Scientist: Our binder is a nanobody against the mRNA interferase YafQ, from Pseudomonadota.

Target sequence: MNSKQKKAKLPRKSDHTKQFEKDWVSLSHSGRYDMRALKNTMQLLTANDEPLPAEYKDHELNGEWADHRECHVGGDFLLIYRADDKEVVFVRAGTHSELF

Starting nanobody: QVQLQESGGGLVQAGGSLRLSCAASGSTGGLFIAGWYRQAPGKQREFVAISFDDSTAYAGSVKGRFTISRDNAKNTVYLQMNSLEPEDTAVYYCNVWYNGRDYWGQGTQVTVSA

Modelled complex:
């Protein structure tokens, strides 16, 4: 995975919003979503070893979502988060229609 | 590093109760997400209950019969299972997601006989 270890980034400190908590509980209850994939994505973002793989389509958002990023956990299943070198804050999770 | 130790499983007659426990070692409060899942023979692992901070949710098949709870002083998560039915027979797994890492217990067998 990591072919160079010198000057590796440090893992981020993670946090979450109240709405993310509600999203998580709702998604878990529905049973229709791959919560393992969501957890794996969050682990990658927290570990901060390398950028998310291209299939996640990770990108910045704008407008009312300025300073937030979005990535695809799988299919139409999205994770909205904020991050810098030291922290990651998980903000929302859900389908595109639910979040926008 | 968090390690999970499940206990409380066993054999019980239909209508009975069991209380599962999941003790987390190496964790110091602030558990973000704790939950219970189960897997019956030949089936996929399925969601049972989740506790995330102040919020809880249950699978429809167990709502009203099962209660998830926490004891933060003991870093322990519980599943109180009442009015057990034979279809609740499964291996029950504790799951904790804490600070970017996902932890699973080895499972505890619950068998509900008619």

How does it sit?

Colleague: Every structure and binding effect here is computed, not measured. Numbering runs sequentially along each chain, without an antibody scheme. The binder's CDR2, helped by I33 in CDR1 and framework F47, lies along the target's helical stretch from K18 to H29 and reaches strand residue H16. CDR3 meets the target's K39 and M42, also helical.

Scientist: Is binding better after F52→Y in CDR2, or not?

Colleague: Not. It's predicted to be worse. The binder's F52 nestles among the target's H16, F20, E21 and W24, and with tyrosine no reliable binding arrangement emerges. The added hydroxyl may lack room or a hydrogen-bond partner in this largely aromatic site.

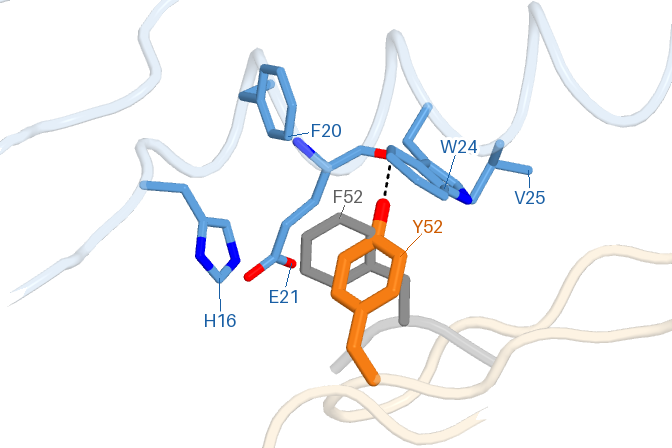
F52→Y near the target's H16, F20, E21, W24 and V25, with the old side chain gray, the new one orange and target residues blue. Throughout, dashed lines are the polar contacts of just the one model drawn; only those that persist from model to model count as bonds in the text.

Scientist: Does W97→D in CDR3 make the binder bind the target better?

Colleague: No, predicted binding is worse. The tryptophan rests against the target's K39 and M42, while the mutant's placement is uncertain. Aspartate could in principle pair with lysine, but it probably can't replace the ring's broad nonpolar surface.

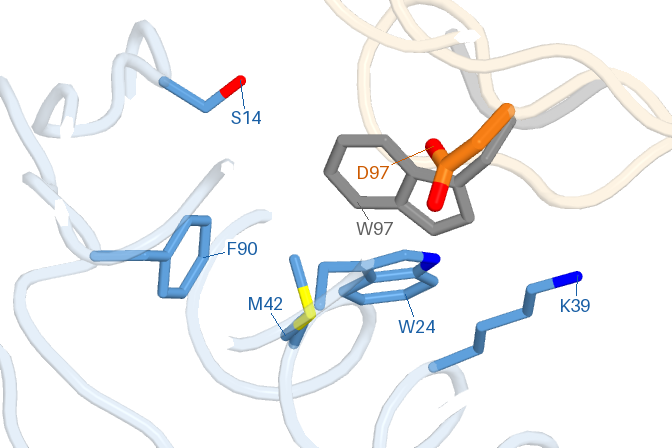
W97→D laid onto the parent's pose, with the target's W24, K39 and M42.

Scientist: Is binding preserved in the S55→G mutant?

Colleague: No, it's predicted to be reduced. This CDR2 serine hydrogen-bonds to the target's E21 through backbone and side chain, and touches V25. Glycine gives no dependable pose, perhaps because it removes side-chain contact and loosens the loop.

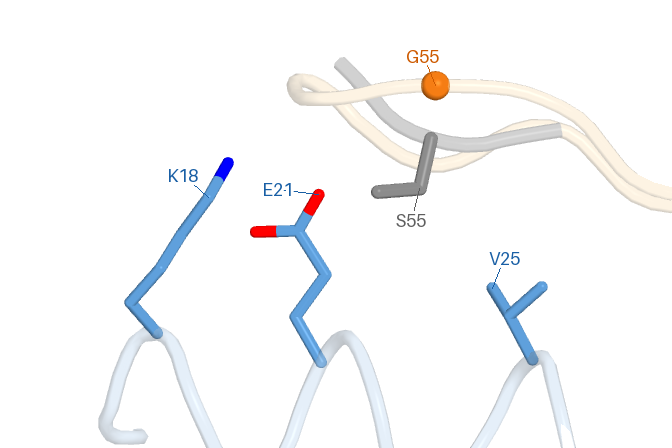
S55→G laid onto the parent's pose, with the target's K18, E21 and V25.

Scientist: Evaluate D53→G + S55→N + A59→L, all in CDR2: better binder, worse binder, or equivalent?

Colleague: A better binder, by prediction, so this becomes the parent sequence. Glycine gives up D53's hydrogen bond to the target's H16 but removes a negative charge beside its E21. N55 keeps a hydrogen bond to E21 and lies against K22 and V25. Position 59 makes no lasting contact either way.

Elsewhere, the binder's I50 gains contact with the target's V25 and its A57 with H29, while its D54 loses a backbone hydrogen bond to E21. Relief of charge repulsion is plausible, but no single mutation can take the credit.

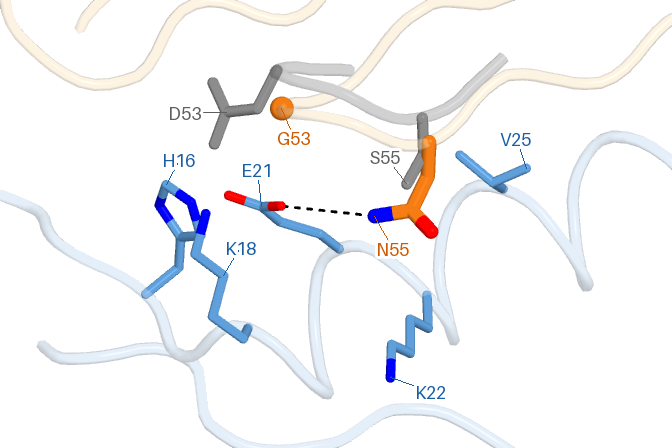
S55→N and D53→G with the target's H16, K18, E21, K22 and V25.

Scientist: Would N55→T hurt how this binder sticks?

Colleague: Yes, it's predicted to hurt. Asparagine's contacts with the target's E21, K22 and V25 give way to an uncertain pose. Threonine can hydrogen-bond too, but its branch next to the backbone may fit this loop less well than serine or asparagine.

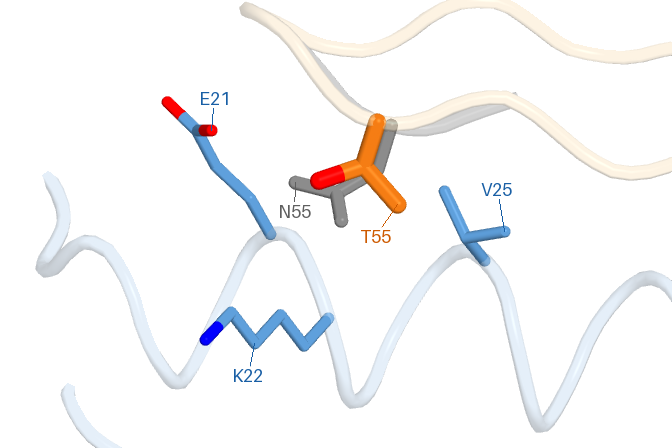
N55→T with the target's E21, K22 and V25.

Scientist: Is binding better after G100→L in CDR3, or not?

Colleague: Much better, the prediction says, and it joins the parent sequence. Glycine only grazes the target's S14, Q43 and T46. Leucine leans on T46, and its backbone hydrogen-bonds to Q43. The binder's W97 also trades contact with Q43 for the target's W24. Leucine probably covers unused surface and steadies the loop.

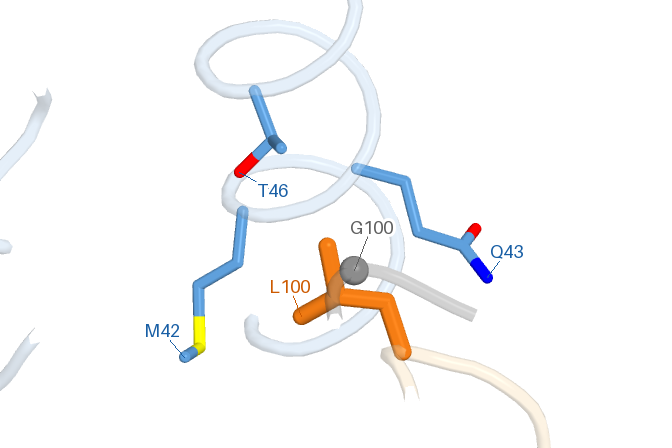
G100→L with the target's M42, Q43 and T46.

Scientist: Does L31→V + G53→V + N55→G improve binding?

Colleague: No, it's expected to bind far worse. In the parent, CDR1's L31 touches the target's H16, G53 skims E21, and N55 engages E21, K22 and V25. The mutant has no convincing placement. Glycine at 55 was already unfavorable in place of serine, but either valine could contribute.

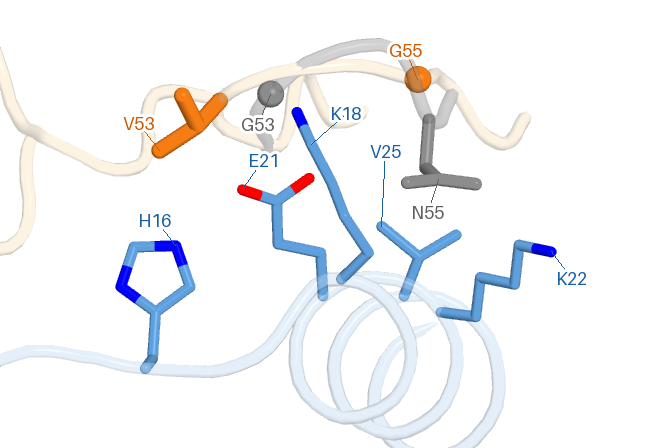
N55→G and G53→V laid onto the parent's pose, with the target's H16, E21, K22 and V25.

Scientist: Is binding preserved with I50→K + Y58→T + W97→M?

Colleague: No, the predicted loss is large. In CDR2, I50 meets the target's V25 and S28, and Y58's backbone hydrogen-bonds to H29. W97 spans the target's W24, K39 and M42. No trustworthy pose remains. Burying a lysine or losing the ring could be costly, though their effects can't be separated.

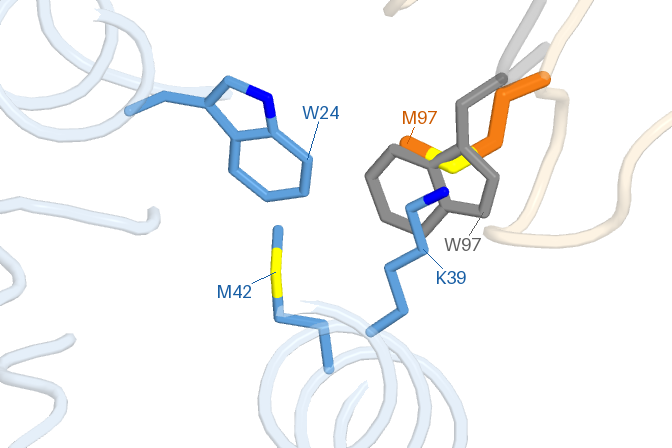
W97→M with the target's W24, K39 and M42.

Scientist: How does I33→V + F52→Y + W97→D compare: better, worse, or equivalent?

Colleague: A much worse predicted binder. All three original side chains touch the target's W24, and the mutant's position is unresolved. F52→Y and W97→D were each unfavorable alone, so this says little about shortening I33.

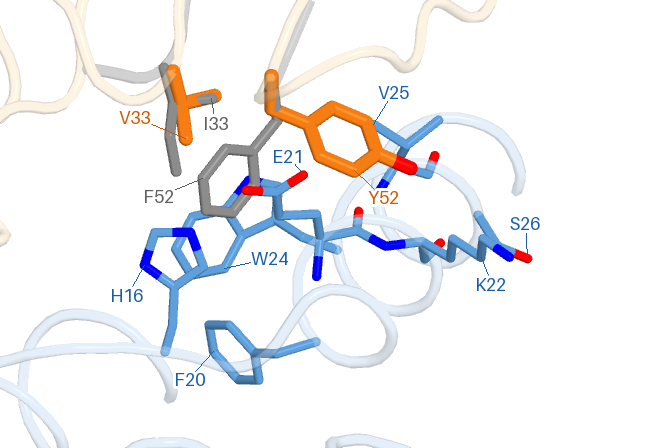
F52→Y and I33→V laid onto the parent's pose, with the target's H16, F20, E21 and W24.

Scientist: Would F32→V in CDR1 hurt binding?

Colleague: No, likely no real effect in the prediction, and the parent sequence stays. F32 touched the target's H16 in the starting design, but here neither it nor valine holds a contact. The binder's L31 slips off H16 and its N55 loses packing against E21, apparently at little cost.

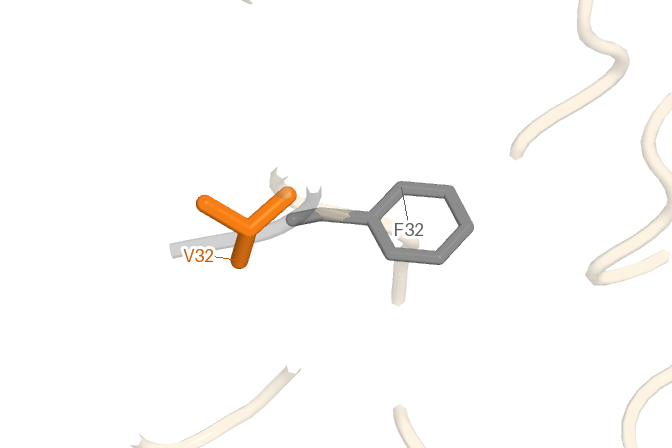
F32→V, with no target residue close enough to be drawn.

Scientist: Is binding better after F52→W, or not?

Colleague: Not. It's predicted to be far worse. Phenylalanine fits among the target's H16, F20, E21 and W24, whereas tryptophan finds no settled pose. Taken with the tyrosine result, that suggests little room for anything larger.

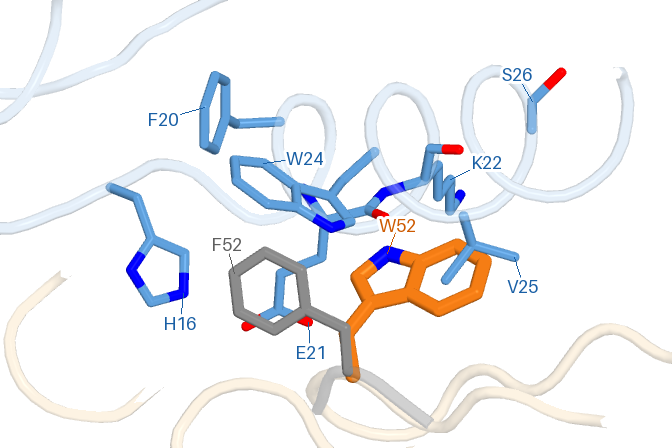
F52→W laid onto the parent's pose, with the target's H16, F20, E21 and W24.

Scientist: Does G53→P make it bind better?

Colleague: No, computed binding drops sharply, and the pose becomes unreliable. Glycine hardly reaches the target's E21, so lost contacts don't explain it. Proline restricts the backbone and might distort the loop right beside the binder's F52.

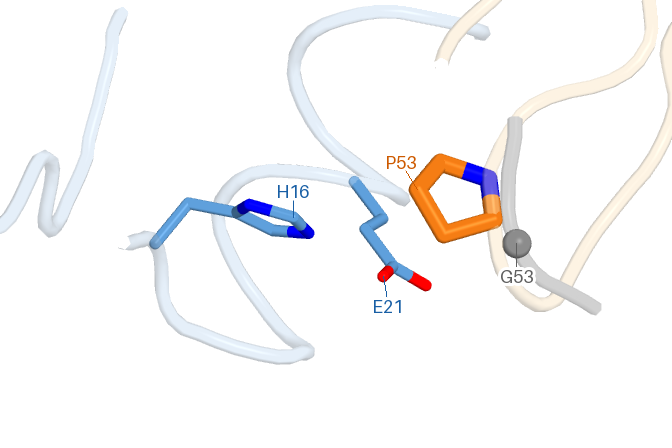
G53→P laid onto the parent's pose, with the target's H16 and E21.

Scientist: Does the N55→H + Y58→N + N95→R mutant preserve binding?

Colleague: No, predicted binding is greatly reduced. H55 still touches the target's E21, K22 and V25 but lacks the hydrogen bond to E21. N58 retains the backbone bond to H29. In CDR3, N95 only brushes the target's K39, whereas arginine puts a positive charge beside it. The binder's L100 gains packing with M42 and Q43, yet the repulsion and lost bond may outweigh that. No one mutation can be blamed.

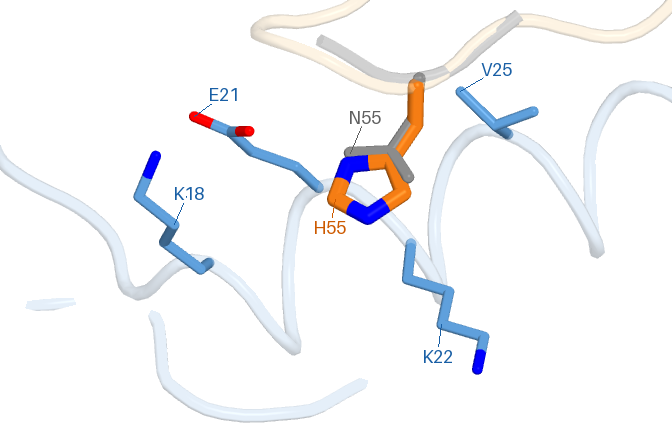
N55→H with the target's K18, E21, K22 and V25.

Scientist: Evaluate W97→F: better, worse, or equivalent?

Colleague: Better, as modelled, and it enters the parent sequence. Phenylalanine keeps tryptophan's contacts with the target's W24, K39 and M42, and the binder's L100 now reaches M42 too. The smaller ring may preserve the nonpolar cover that aspartate lacks while letting CDR3 settle more snugly.

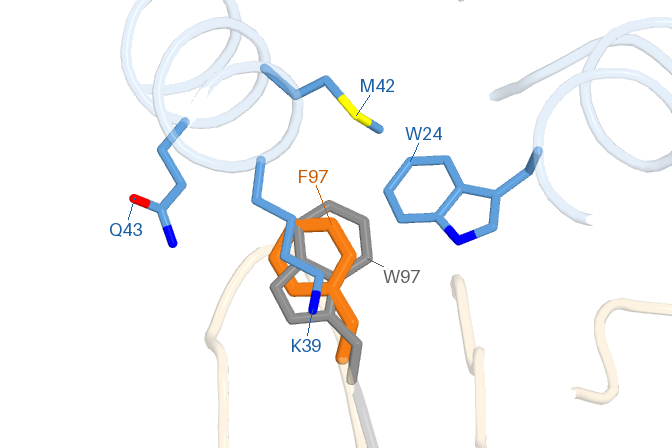
W97→F with the target's W24, K39, M42 and Q43.

Scientist: Would D54→E in CDR2 weaken binding?

Colleague: No, little change is expected, and the parent keeps its aspartate. D54 formed a salt bridge with the target's K18 at the start, but now only skirts K18 and E21. Glutamate just brushes E21, so neither seems to contribute much.

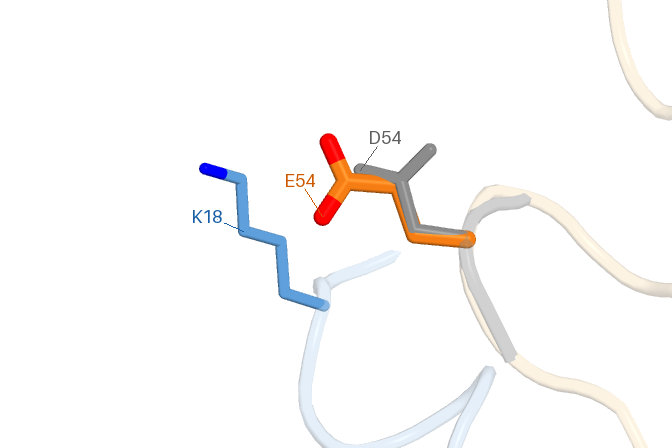
D54→E with the target's K18.

Scientist: Is binding better after G30→I in CDR1, or not?

Colleague: Not. The prediction is worse, so glycine stays. Neither residue has a sustained contact with the target, so contacts don't explain it. The loop may need glycine's flexibility.

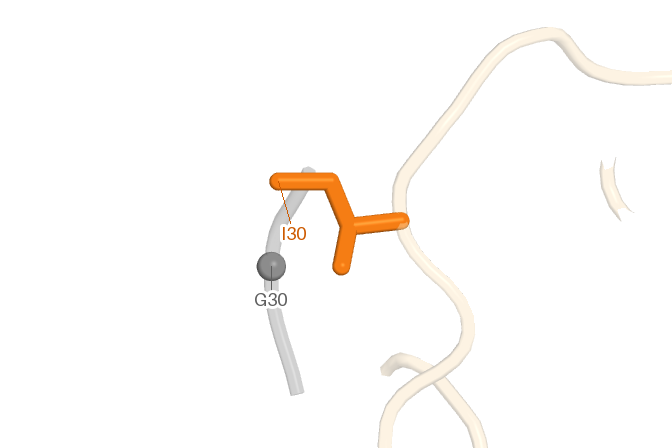
G30→I with the old binder laid onto the new pose and no target residue close enough to be drawn.

Scientist: Which design comes out best overall?

Colleague: The one carrying D53→G + S55→N + A59→L + W97→F + G100→L. It's predicted to bind far better than the start, with a confidently modelled interface.

Final sequence: QVQLQESGGGLVQAGGSLRLSCAASGSTGGLFIAGWYRQAPGKQREFVAISFGDNTAYLGSVKGRFTISRDNAKNTVYLQMNSLEPEDTAVYYCNVFYNLRDYWGQGTQVTVSA

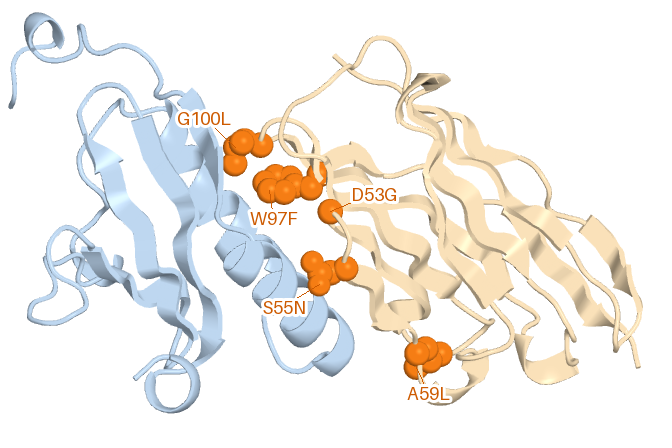
The final complex, with the target pale blue, the binder pale orange and side chains that differ from the start as orange spheres.

Scientist: So what does this target want from a binder?

Colleague: The predictions favor well-fitted nonpolar side chains around the target's W24, which the binder's I33, F52 and F97 all touch. Phenylalanine is preferred at both 52 and 97, and leucine at 100 covers the target's M42 and T46 while its backbone bonds to Q43.

Along the target's E21 to H29, asparagine at binder position 55 lies against E21, K22 and V25, though its hydrogen bond to E21 isn't retained in the final model. The binder's F47, I50, A57 and Y58 backbone hold the V25 to H29 end. The target's K39 takes a hydrogen bond from the binder's N95 and a salt bridge from D102. These supporting positions weren't tested singly.

The predictions disfavor larger rings at 52, aspartate at 97, glycine or threonine at 55, proline at 53 and isoleucine at 30. More tentatively, since the evidence comes from combined mutations, they argue against lysine at 50 and against like charges beside the target's E21 or K39.